Biochemist: The target is small ribosomal subunit protein bS6 from Armatimonadota: MATAYEAIYIVDASLAEDQVKAIIEKYAGVITKSNGSVEDTDIWDPRKLAYEIKGHREGRYIVVNFLSDAACKNELDRIFRISDDVIRHMIVKQDPKADRFPSKTRAAEQERREREAAARAAAAPLAPQPVTDLGSASDDEEEAAPEAETTEE

The starting design is an 81-residue minibinder: QSLFEKYLRKFKKTFPGVSERIIEKFANTVLQQKEYLKKSGDDSEEEIKALVELLKVYFIRYSGIDDEEKATKIFLELFMQ

In silico complex, binder last:
């Protein structure tokens, strides 16, 4: 019997990206070894903590959605509590009827597409004269616009 | 009147633009975390503040609200119930 859980935990903001990735893999491994399944992992940029916790004034938040039984969730909780690399954690049981991922992955991809489009637009030649090199540019932008209308309901 | 319904009313009053689904999620989350602290026996002021920091960031992530002070206040208030 599998239940939807969401774990939120804080790690040291000074860790390198490969160290953060190793920590994420470590706790994903705890879940899978306990017969759970990781559905999604979200990583935030470092941010200031409102209170100093275990000598840290900044932290990096990691959010993991997973399916497991209570034994797996309890084992993850136990390991978080004794861990030296987790500043603070919380595990939340999700409503089994609720949409747990209401387009979270899609929203992140949409933001990335928008950043890439903005960067491409900013890099585009904005010369005041109509030069033919604008006509030789890739025409990829029309392909992105029509799909945005059909994704929301 | 249940504690869950009290939390829903407080969330609705404080954040009227946030969807019913999100406020229900966070009212339930507060109830879960109060039960967790009760079972662990670690309900010190410092532990509650650290948990409220987590709840604030988690709520901002889901709701898109950027008023961190208002979010901190509501979560602290709910834990005092």
């Amino acid at each position: 019997m599998a239940t939807a859980y969401e774990a939120i935990y804080i790690v040291d903001a000074s860790l390198a990206e490969d160290q953060v990735k190793a920590i994420i893999e470590k706790y994903a491994g705890v879940i899978t070894k306990s017969n759970g399944s990781v559905e999604d992992t979200d990583i935030w940029d470092p941010r200031k903590l409102a209170y100093e916790i275990k000598g840290h004034r900044e932290g990096r938040y990691i959010v993991v959605n997973f399916l497991s039984d209570a034994a797996c969730k309890n084992e993850l909780d136990r390991i978080f509590r004794i861990s030296d690399d987790v500043i603070r954690h919380m595990i939340v049981k999700q409503d089994p009827k609720a949409d747990r991922f209401p387009s979270k992955t899609r929203a992140a991809e949409q933001e990335r597409r928008e950043r890439e489009a903005a960067a491409r637009a900013a890099a585009a030649p904005l010369a005041p004269q109509p030069v033919t090199d604008l006509g030789s540019a890739s025409d990829d932008e029309e392909e992105a616009a029509p799909e945005a209308e059909t994704t929301e309901e | 009147q249940s504690l869950f319904e009290k939390y829903l009313r407080k969330f609705k009053k404080t954040f009227p633009g946030v969807s019913e689904r999100i406020i229900e999620k966070f009212a339930n989350t507060v109830l879960q975390q109060k039960e967790y602290l009760k079972k662990s026996g670690d309900d010190s002021e410092e532990e509650i503040k650290a948990l409220v920091e987590l709840l604030k960031v988690y709520f901002i992530r889901y709701s898109g609200i950027d008023d961190e002070e208002k979010a901190t206040k509501i979560f602290l208030e709910l834990f005092m119930q």

Where does it sit?

Structural biologist: Mainly its second and third helices lie against the target's strands, which present I8, I10, W44, Y61, M90 and V92. Around these are the target's charged E6, R47, D77 and R88. Every structure and outcome here is a computational estimate, and none has been measured.

Biochemist: Each step is compared with the best design so far, the reference. Does L to V at position 54, in helix 3, favour or disfavour binding?

Structural biologist: It is predicted to do neither, so the reference stands. Leucine lies against the target's I8, I10, Y61, R88, H89 and M90. The shorter valine gives up Y61 and H89 but keeps the rest, apparently covering enough of this largely nonpolar patch.

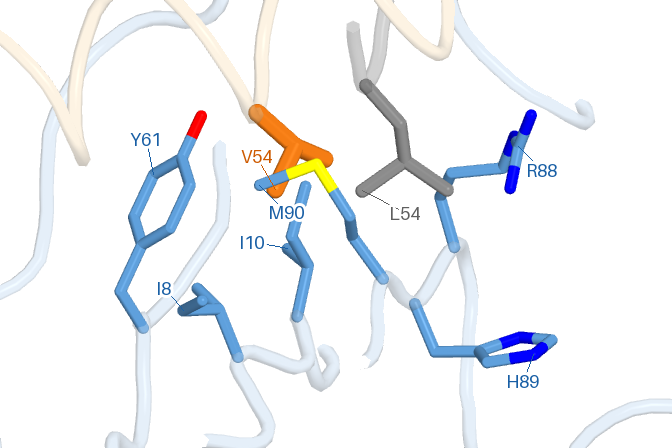
L to V at position 54 near target I8, I10 and M90, with the old side chain gray, the new one orange and target residues blue. The close-ups each come from a single predicted structure, whose polar contacts are dashed; some don't hold up in repeat predictions, and the text doesn't count them.

Biochemist: Is binding preserved, improved or reduced by Y to T at position 36, in helix 2?

Structural biologist: Greatly reduced, in the prediction. Tyrosine rests against the target's D77 and hydrogen-bonds to it. Threonine also has a hydroxyl but probably lacks the reach, although this variant cannot be placed reliably enough to tell.

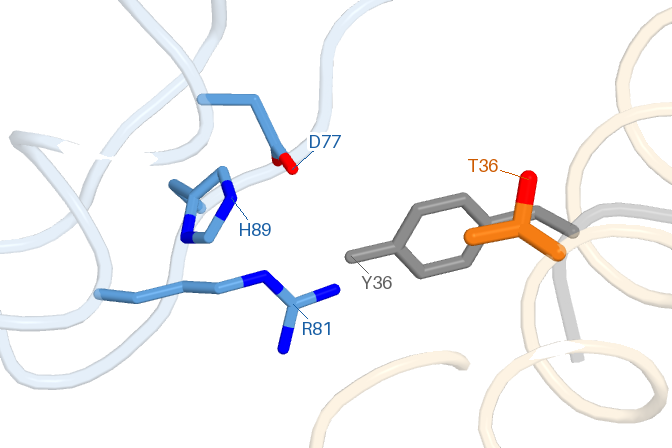
Y to T at position 36, with target D77, R81 and H89.

Biochemist: Should I expect Q to M at position 32, Q to F at 33 and L to A at 55 to leave binding intact?

Structural biologist: Expect a change for the worse. The glutamines hydrogen-bond to the target's backbone at K93 and I91, which neither new side chain can do. F33 still touches the target's M90, but A55 does not, and the binder's Y36 loses target D77. Any of the mutations could contribute.

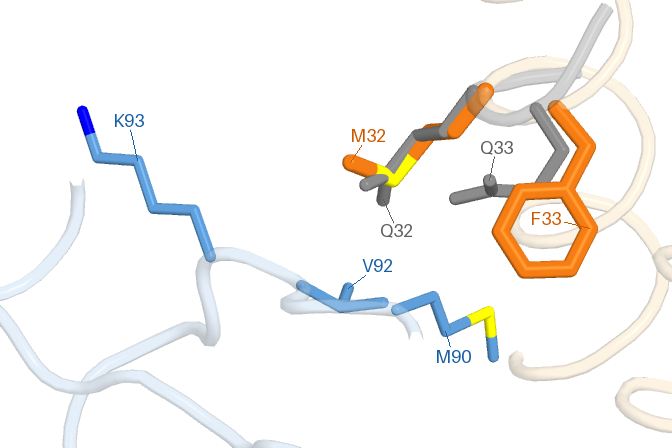
Q to M at position 32 and Q to F at 33 near target M90, V92 and K93, with the old binder laid onto the new pose.

Biochemist: What is the expected outcome of Y to E at position 36, E to D at 47 and L to Y at 54?

Structural biologist: Binding is likely impaired relative to the reference. E36 loses the target's D77, a fellow acid, and the shorter D47 loses the salt bridge to target R88. Y54 keeps most of leucine's contacts and hydrogen-bonds to the backbone of target I8, but its own effect cannot be separated.

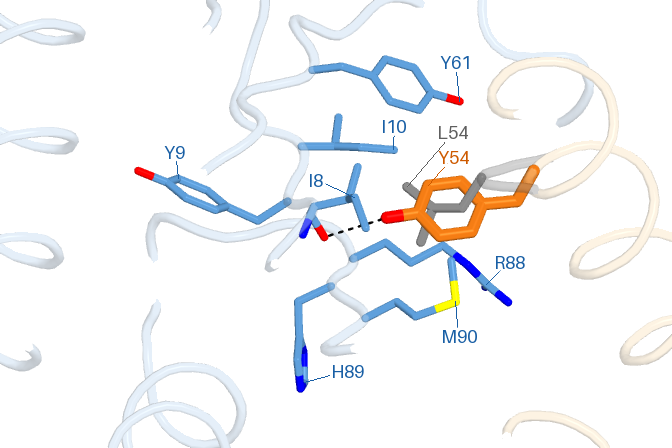
L to Y at position 54, with target I8, I10, Y61 and M90.

Biochemist: Do N to W at position 28, L to N at 54 and Y to R at 62 favour binding?

Structural biologist: They are predicted to disfavour it. Position 28 only skims the target either way, and R62 trades a hydrogen bond to target E6 for a salt bridge. The small, polar N54 keeps only target M90, so uncovering the nonpolar patch is a plausible cause.

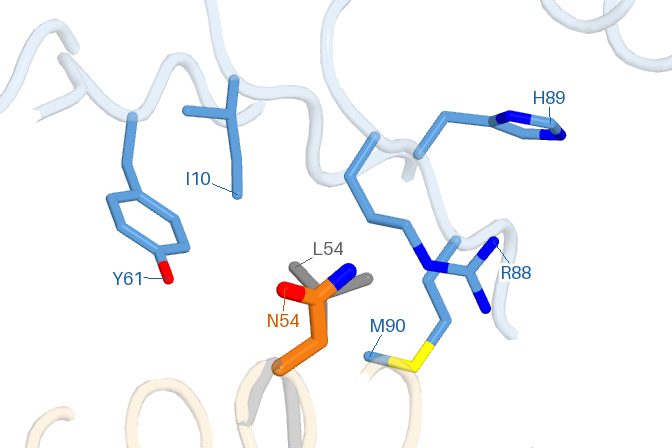
L to N at position 54 near target I10, Y61 and M90, with the old binder laid onto the new pose.

Biochemist: How does binding fare with A to W at position 50, K to F at 56 and V to F at 57?

Structural biologist: It is predicted to fall sharply, with no dependable placement. In the reference, the binder's A50 meets target R88, K56 lies near target R47, and V57 touches target W44, R47 and Y61. So many new rings may overcrowd helix 3's binding face.

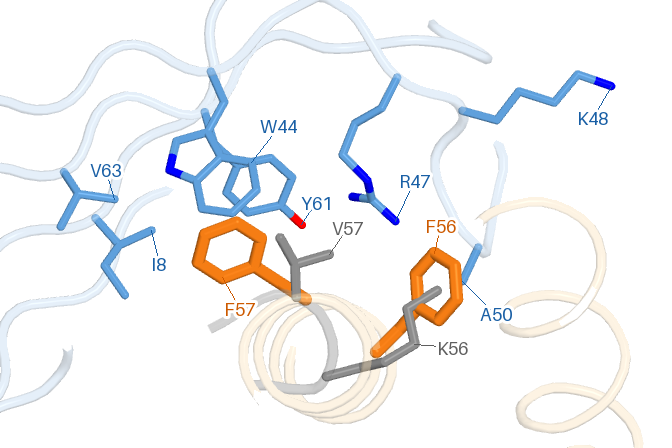
K to F at position 56 and V to F at 57, with target W44, R47 and Y61.

Biochemist: Would K to T at position 25, E to D at 47 and K to V at 49 change binding?

Structural biologist: Yes, for the worse, as modelled. D47 keeps the bridge to target R88 this time, and V49 still meets target Y51. But T25 cannot form lysine's salt bridge to target E6, and the binder's Y58 also loses its hydrogen bond there. Leaving that acid short of partners may be the cost.

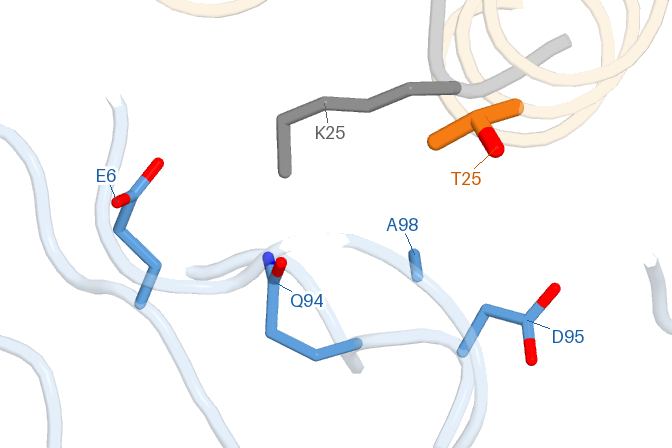
K to T at position 25, with target E6, D95 and A98.

Biochemist: What do you expect from V to G at position 57?

Structural biologist: Binding is likely improved, and this becomes the reference. Glycine only grazes the target's W44, R47 and Y61, which valine pressed against, while the binder's E53 gains a backbone hydrogen bond to target Y61. Glycine usually costs helix stability, but here removing the side chain may let the helix settle closer.

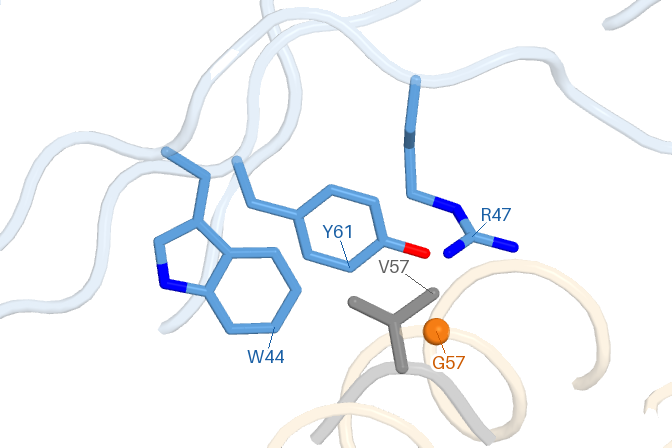
V to G at position 57, with target W44, R47 and Y61.

Biochemist: With G57 carried forward, do Y to F at position 36, S to T at 40 and K to L at 56 help or hinder?

Structural biologist: They are predicted to hinder binding strongly. Without the hydroxyl, F36 cannot hydrogen-bond to target D77 and hardly reaches it. T40 loses a faint contact with target R81, and L56 removes a positive charge beside target R47. The missing hydroxyl is my suspect, though it is not isolated.

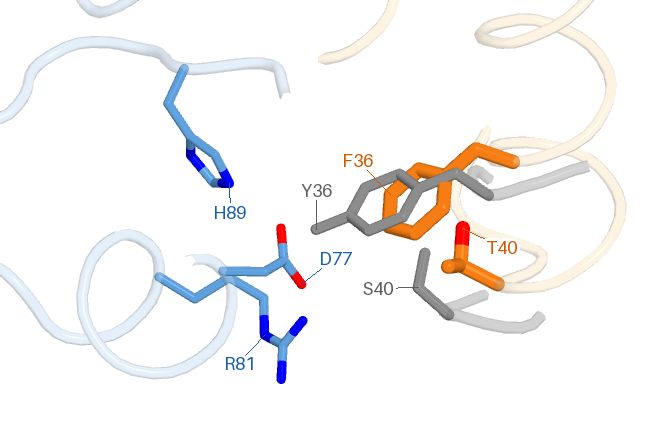
Y to F at position 36 and S to T at 40, with target D77, R81 and H89.

Biochemist: Is binding preserved, improved or reduced after E to N at position 47?

Structural biologist: Preserved, by prediction, and the reference keeps glutamate. A hydrogen bond to the target's R88 replaces the salt bridge, suggesting that a neutral polar partner suffices.

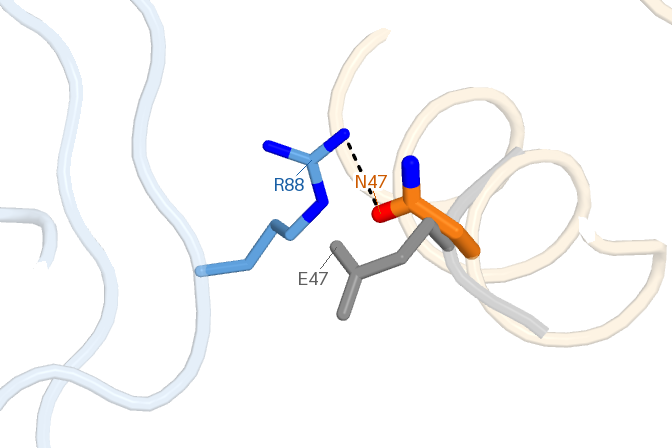
E to N at position 47, with target R88.

Biochemist: Should Q to W at position 33, E to G at 53 and Y to I at 58 leave binding intact?

Structural biologist: No, expect it to be much worse. W33 touches the target's I91 without glutamine's backbone hydrogen bond. G53 abandons target L49, A50 and I53, and I58 loses the hydrogen bond to target E6. These losses come together, so none can be singled out.

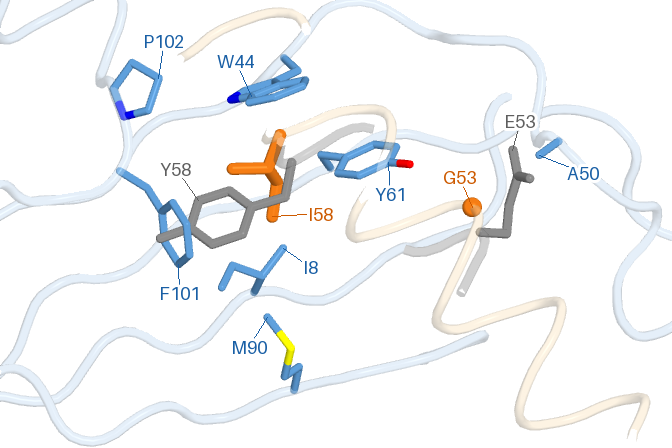
E to G at position 53 and Y to I at 58, with target I8, W44, A50 and Y61.

Biochemist: What is the expected outcome of Q to K at position 33 alone?

Structural biologist: Binding is likely to be severely impaired. Lysine still lies against the target's M90 but loses the backbone hydrogen bond to I91, and the binder's Y36 lets go of target D77. New contacts form elsewhere, yet glutamine's amide seems important for holding helix 2 in register.

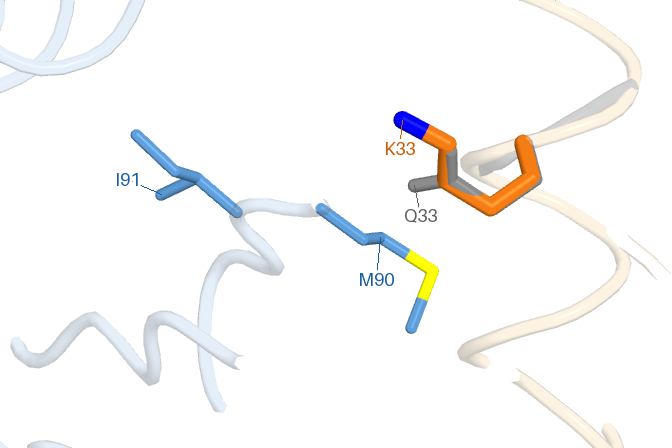
Q to K at position 33 near target M90 and I91, with the old binder laid onto the new pose.

Biochemist: Do F to Y at position 26, E to D at 47 and K to R at 56 favour or disfavour binding?

Structural biologist: The prediction is that they disfavour it. Y26 loses phenylalanine's contact with target F101, and D47 scarcely reaches target R88. R56 adds contact with target A50 but keeps a positive charge beside target R47. The lost contacts could share the cost.

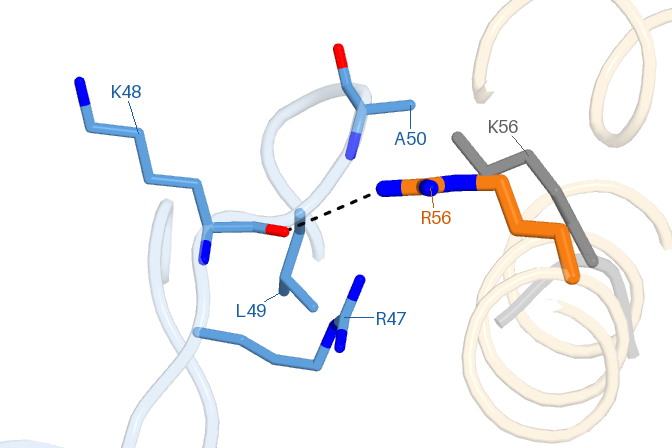
K to R at position 56, with target R47, L49 and A50.

Biochemist: What happens to binding with I to W at position 22, in helix 2?

Structural biologist: It is predicted to drop greatly. Isoleucine makes no lasting target contact, whereas tryptophan reaches the target's F101. However, the binder's Q32 and Q33 both lose their hydrogen bonds to the target's backbone, so the bulky ring may displace helix 2.

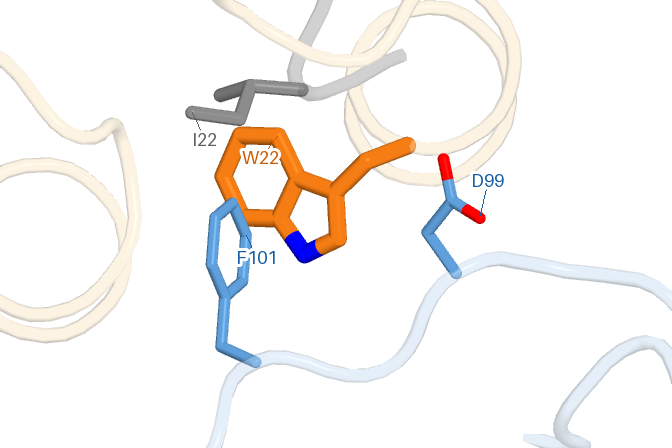
I to W at position 22, with target D99 and F101.

Biochemist: Should I expect a change from T to A at position 29, D to E at 42 and E to T at 53?

Structural biologist: Yes, for the better in the model, and all three enter the reference. T53 keeps contact with target L49, A50 and I53, and its hydrogen bond to that loop's backbone moves from A50 to Y51. A29 keeps target V92 but drops M90, while E42, in a binder loop, loses a salt bridge to target R81. Threonine may fit the target's loop better, but the contacts do not establish which mutation helps.

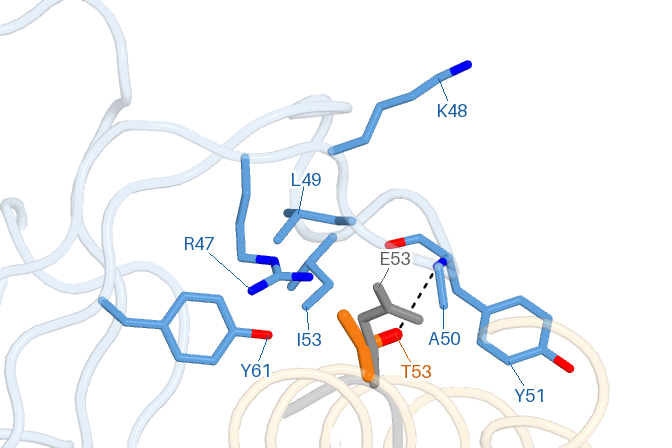
E to T at position 53, with target L49, A50, Y51, I53 and Y61.

Biochemist: Against that reference, what do you expect from R to T at position 21, Q to R at 33 and L to E at 54?

Structural biologist: Binding is likely far weaker, and the placement is uncertain. The binder's R21 only brushes target D99. The other mutations remove the amide that bonds to target I91 and put a charge where leucine covers target I8, I10 and M90. Either could be costly.

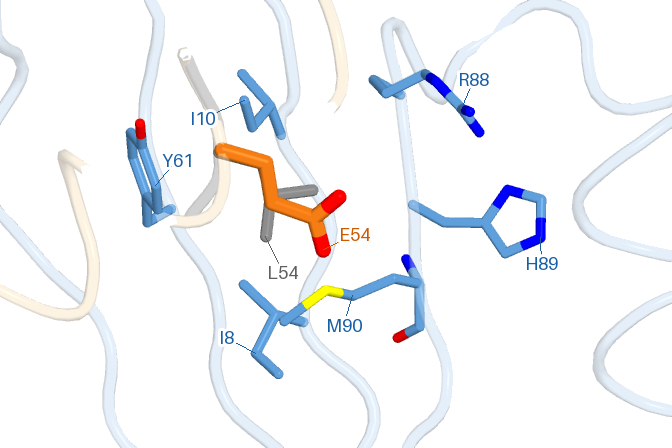
L to E at position 54 near target I8, I10 and M90, with the variant laid onto the earlier design's pose.

Biochemist: Does K to Y at position 25 favour binding?

Structural biologist: It is predicted to disfavour it. Tyrosine hydrogen-bonds to the target's E6 and adds contact with V92 and F101, but the salt bridge is gone. As with the earlier threonine, the result suggests that a positive charge suits this position.

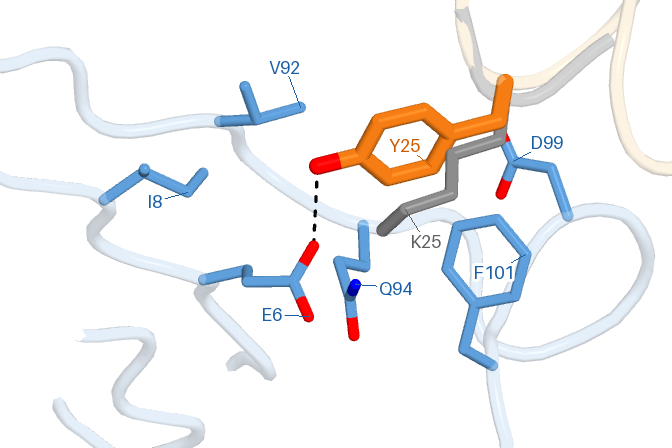
K to Y at position 25, with target E6, V92 and F101.

Biochemist: Is binding preserved, improved or reduced by A to N at position 29, E to F at 47 and L to V at 55?

Structural biologist: Substantially reduced, as computed. The new residues still touch the target's V92, R88 and M90, respectively. However, F47 offers that arginine no salt bridge or hydrogen bond, and the binder's Y36 loses a hydrogen bond to target R81. These changes may only partly explain so large a drop.

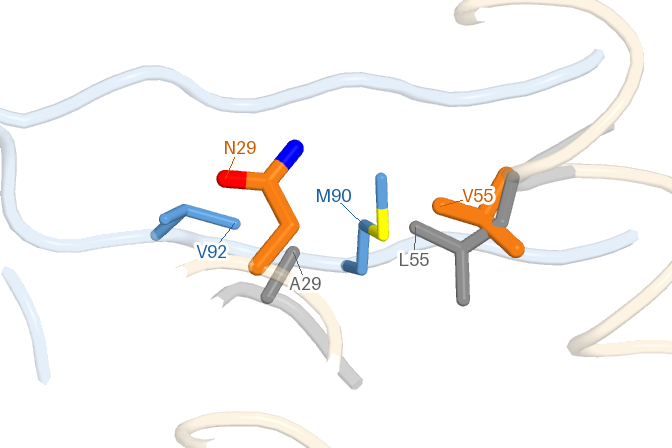
A to N at position 29 and L to V at 55, with target M90 and V92.

Biochemist: Would K to I at position 25, N to D at 28 and L to K at 37 leave binding intact?

Structural biologist: Expect it to worsen greatly, with no trustworthy pose. Isoleucine cannot bridge to target E6, and the other mutations put charges at positions that only skim target V92, K93 and R88. Their separate effects are unknown.

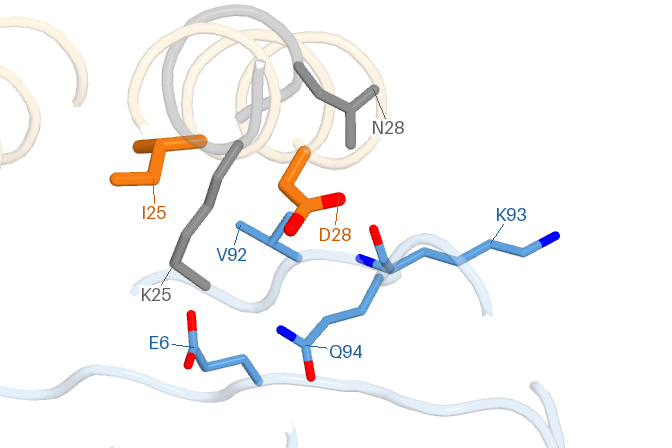
K to I at position 25 and N to D at 28 near target E6, V92 and K93, with the variant laid onto the earlier design's pose.

Biochemist: Which design is best overall?

Structural biologist: The one carrying V to G at position 57, T to A at 29, D to E at 42 and E to T at 53. It is predicted to bind far better than the start, with a confidently modelled interface.

Its sequence is: QSLFEKYLRKFKKTFPGVSERIIEKFANAVLQQKEYLKKSGEDSEEEIKALVTLLKGYFIRYSGIDDEEKATKIFLELFMQ

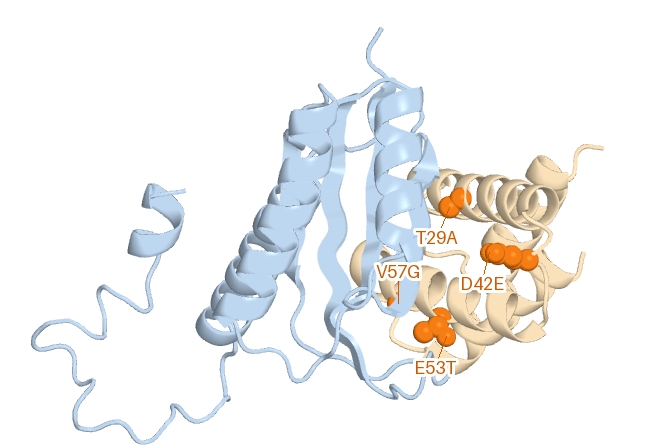
The whole final complex, with the target pale blue, the binder pale orange and side chains that differ from the start as orange spheres.

Biochemist: What does this target want from a binder?

Structural biologist: On helix 2, the predictions favour lysine at 25 for target E6, glutamine at 33 for the backbone of target I91, and tyrosine at 36 for target D77. The binder's Q32 adds a backbone bond to target K93, though it is never changed alone.

On helix 3, they favour leucine or valine at 54 over the target's nonpolar patch, glutamate or asparagine at 47 for target R88, and glycine at 57 opposite target W44, R47 and Y61. The binder's Y58 bonds to target E6 and T53 fits the target's loop, although their support comes from combined mutations.

The predictions argue against a bulky ring at 22, against shortening 36, and against losing the amide at 33 or the charge at 25. Less directly, they discourage small polar or charged residues at 54 and crowding helix 3 with rings. Extra contact seems worth little here when it displaces the existing hydrogen bonds and salt bridges.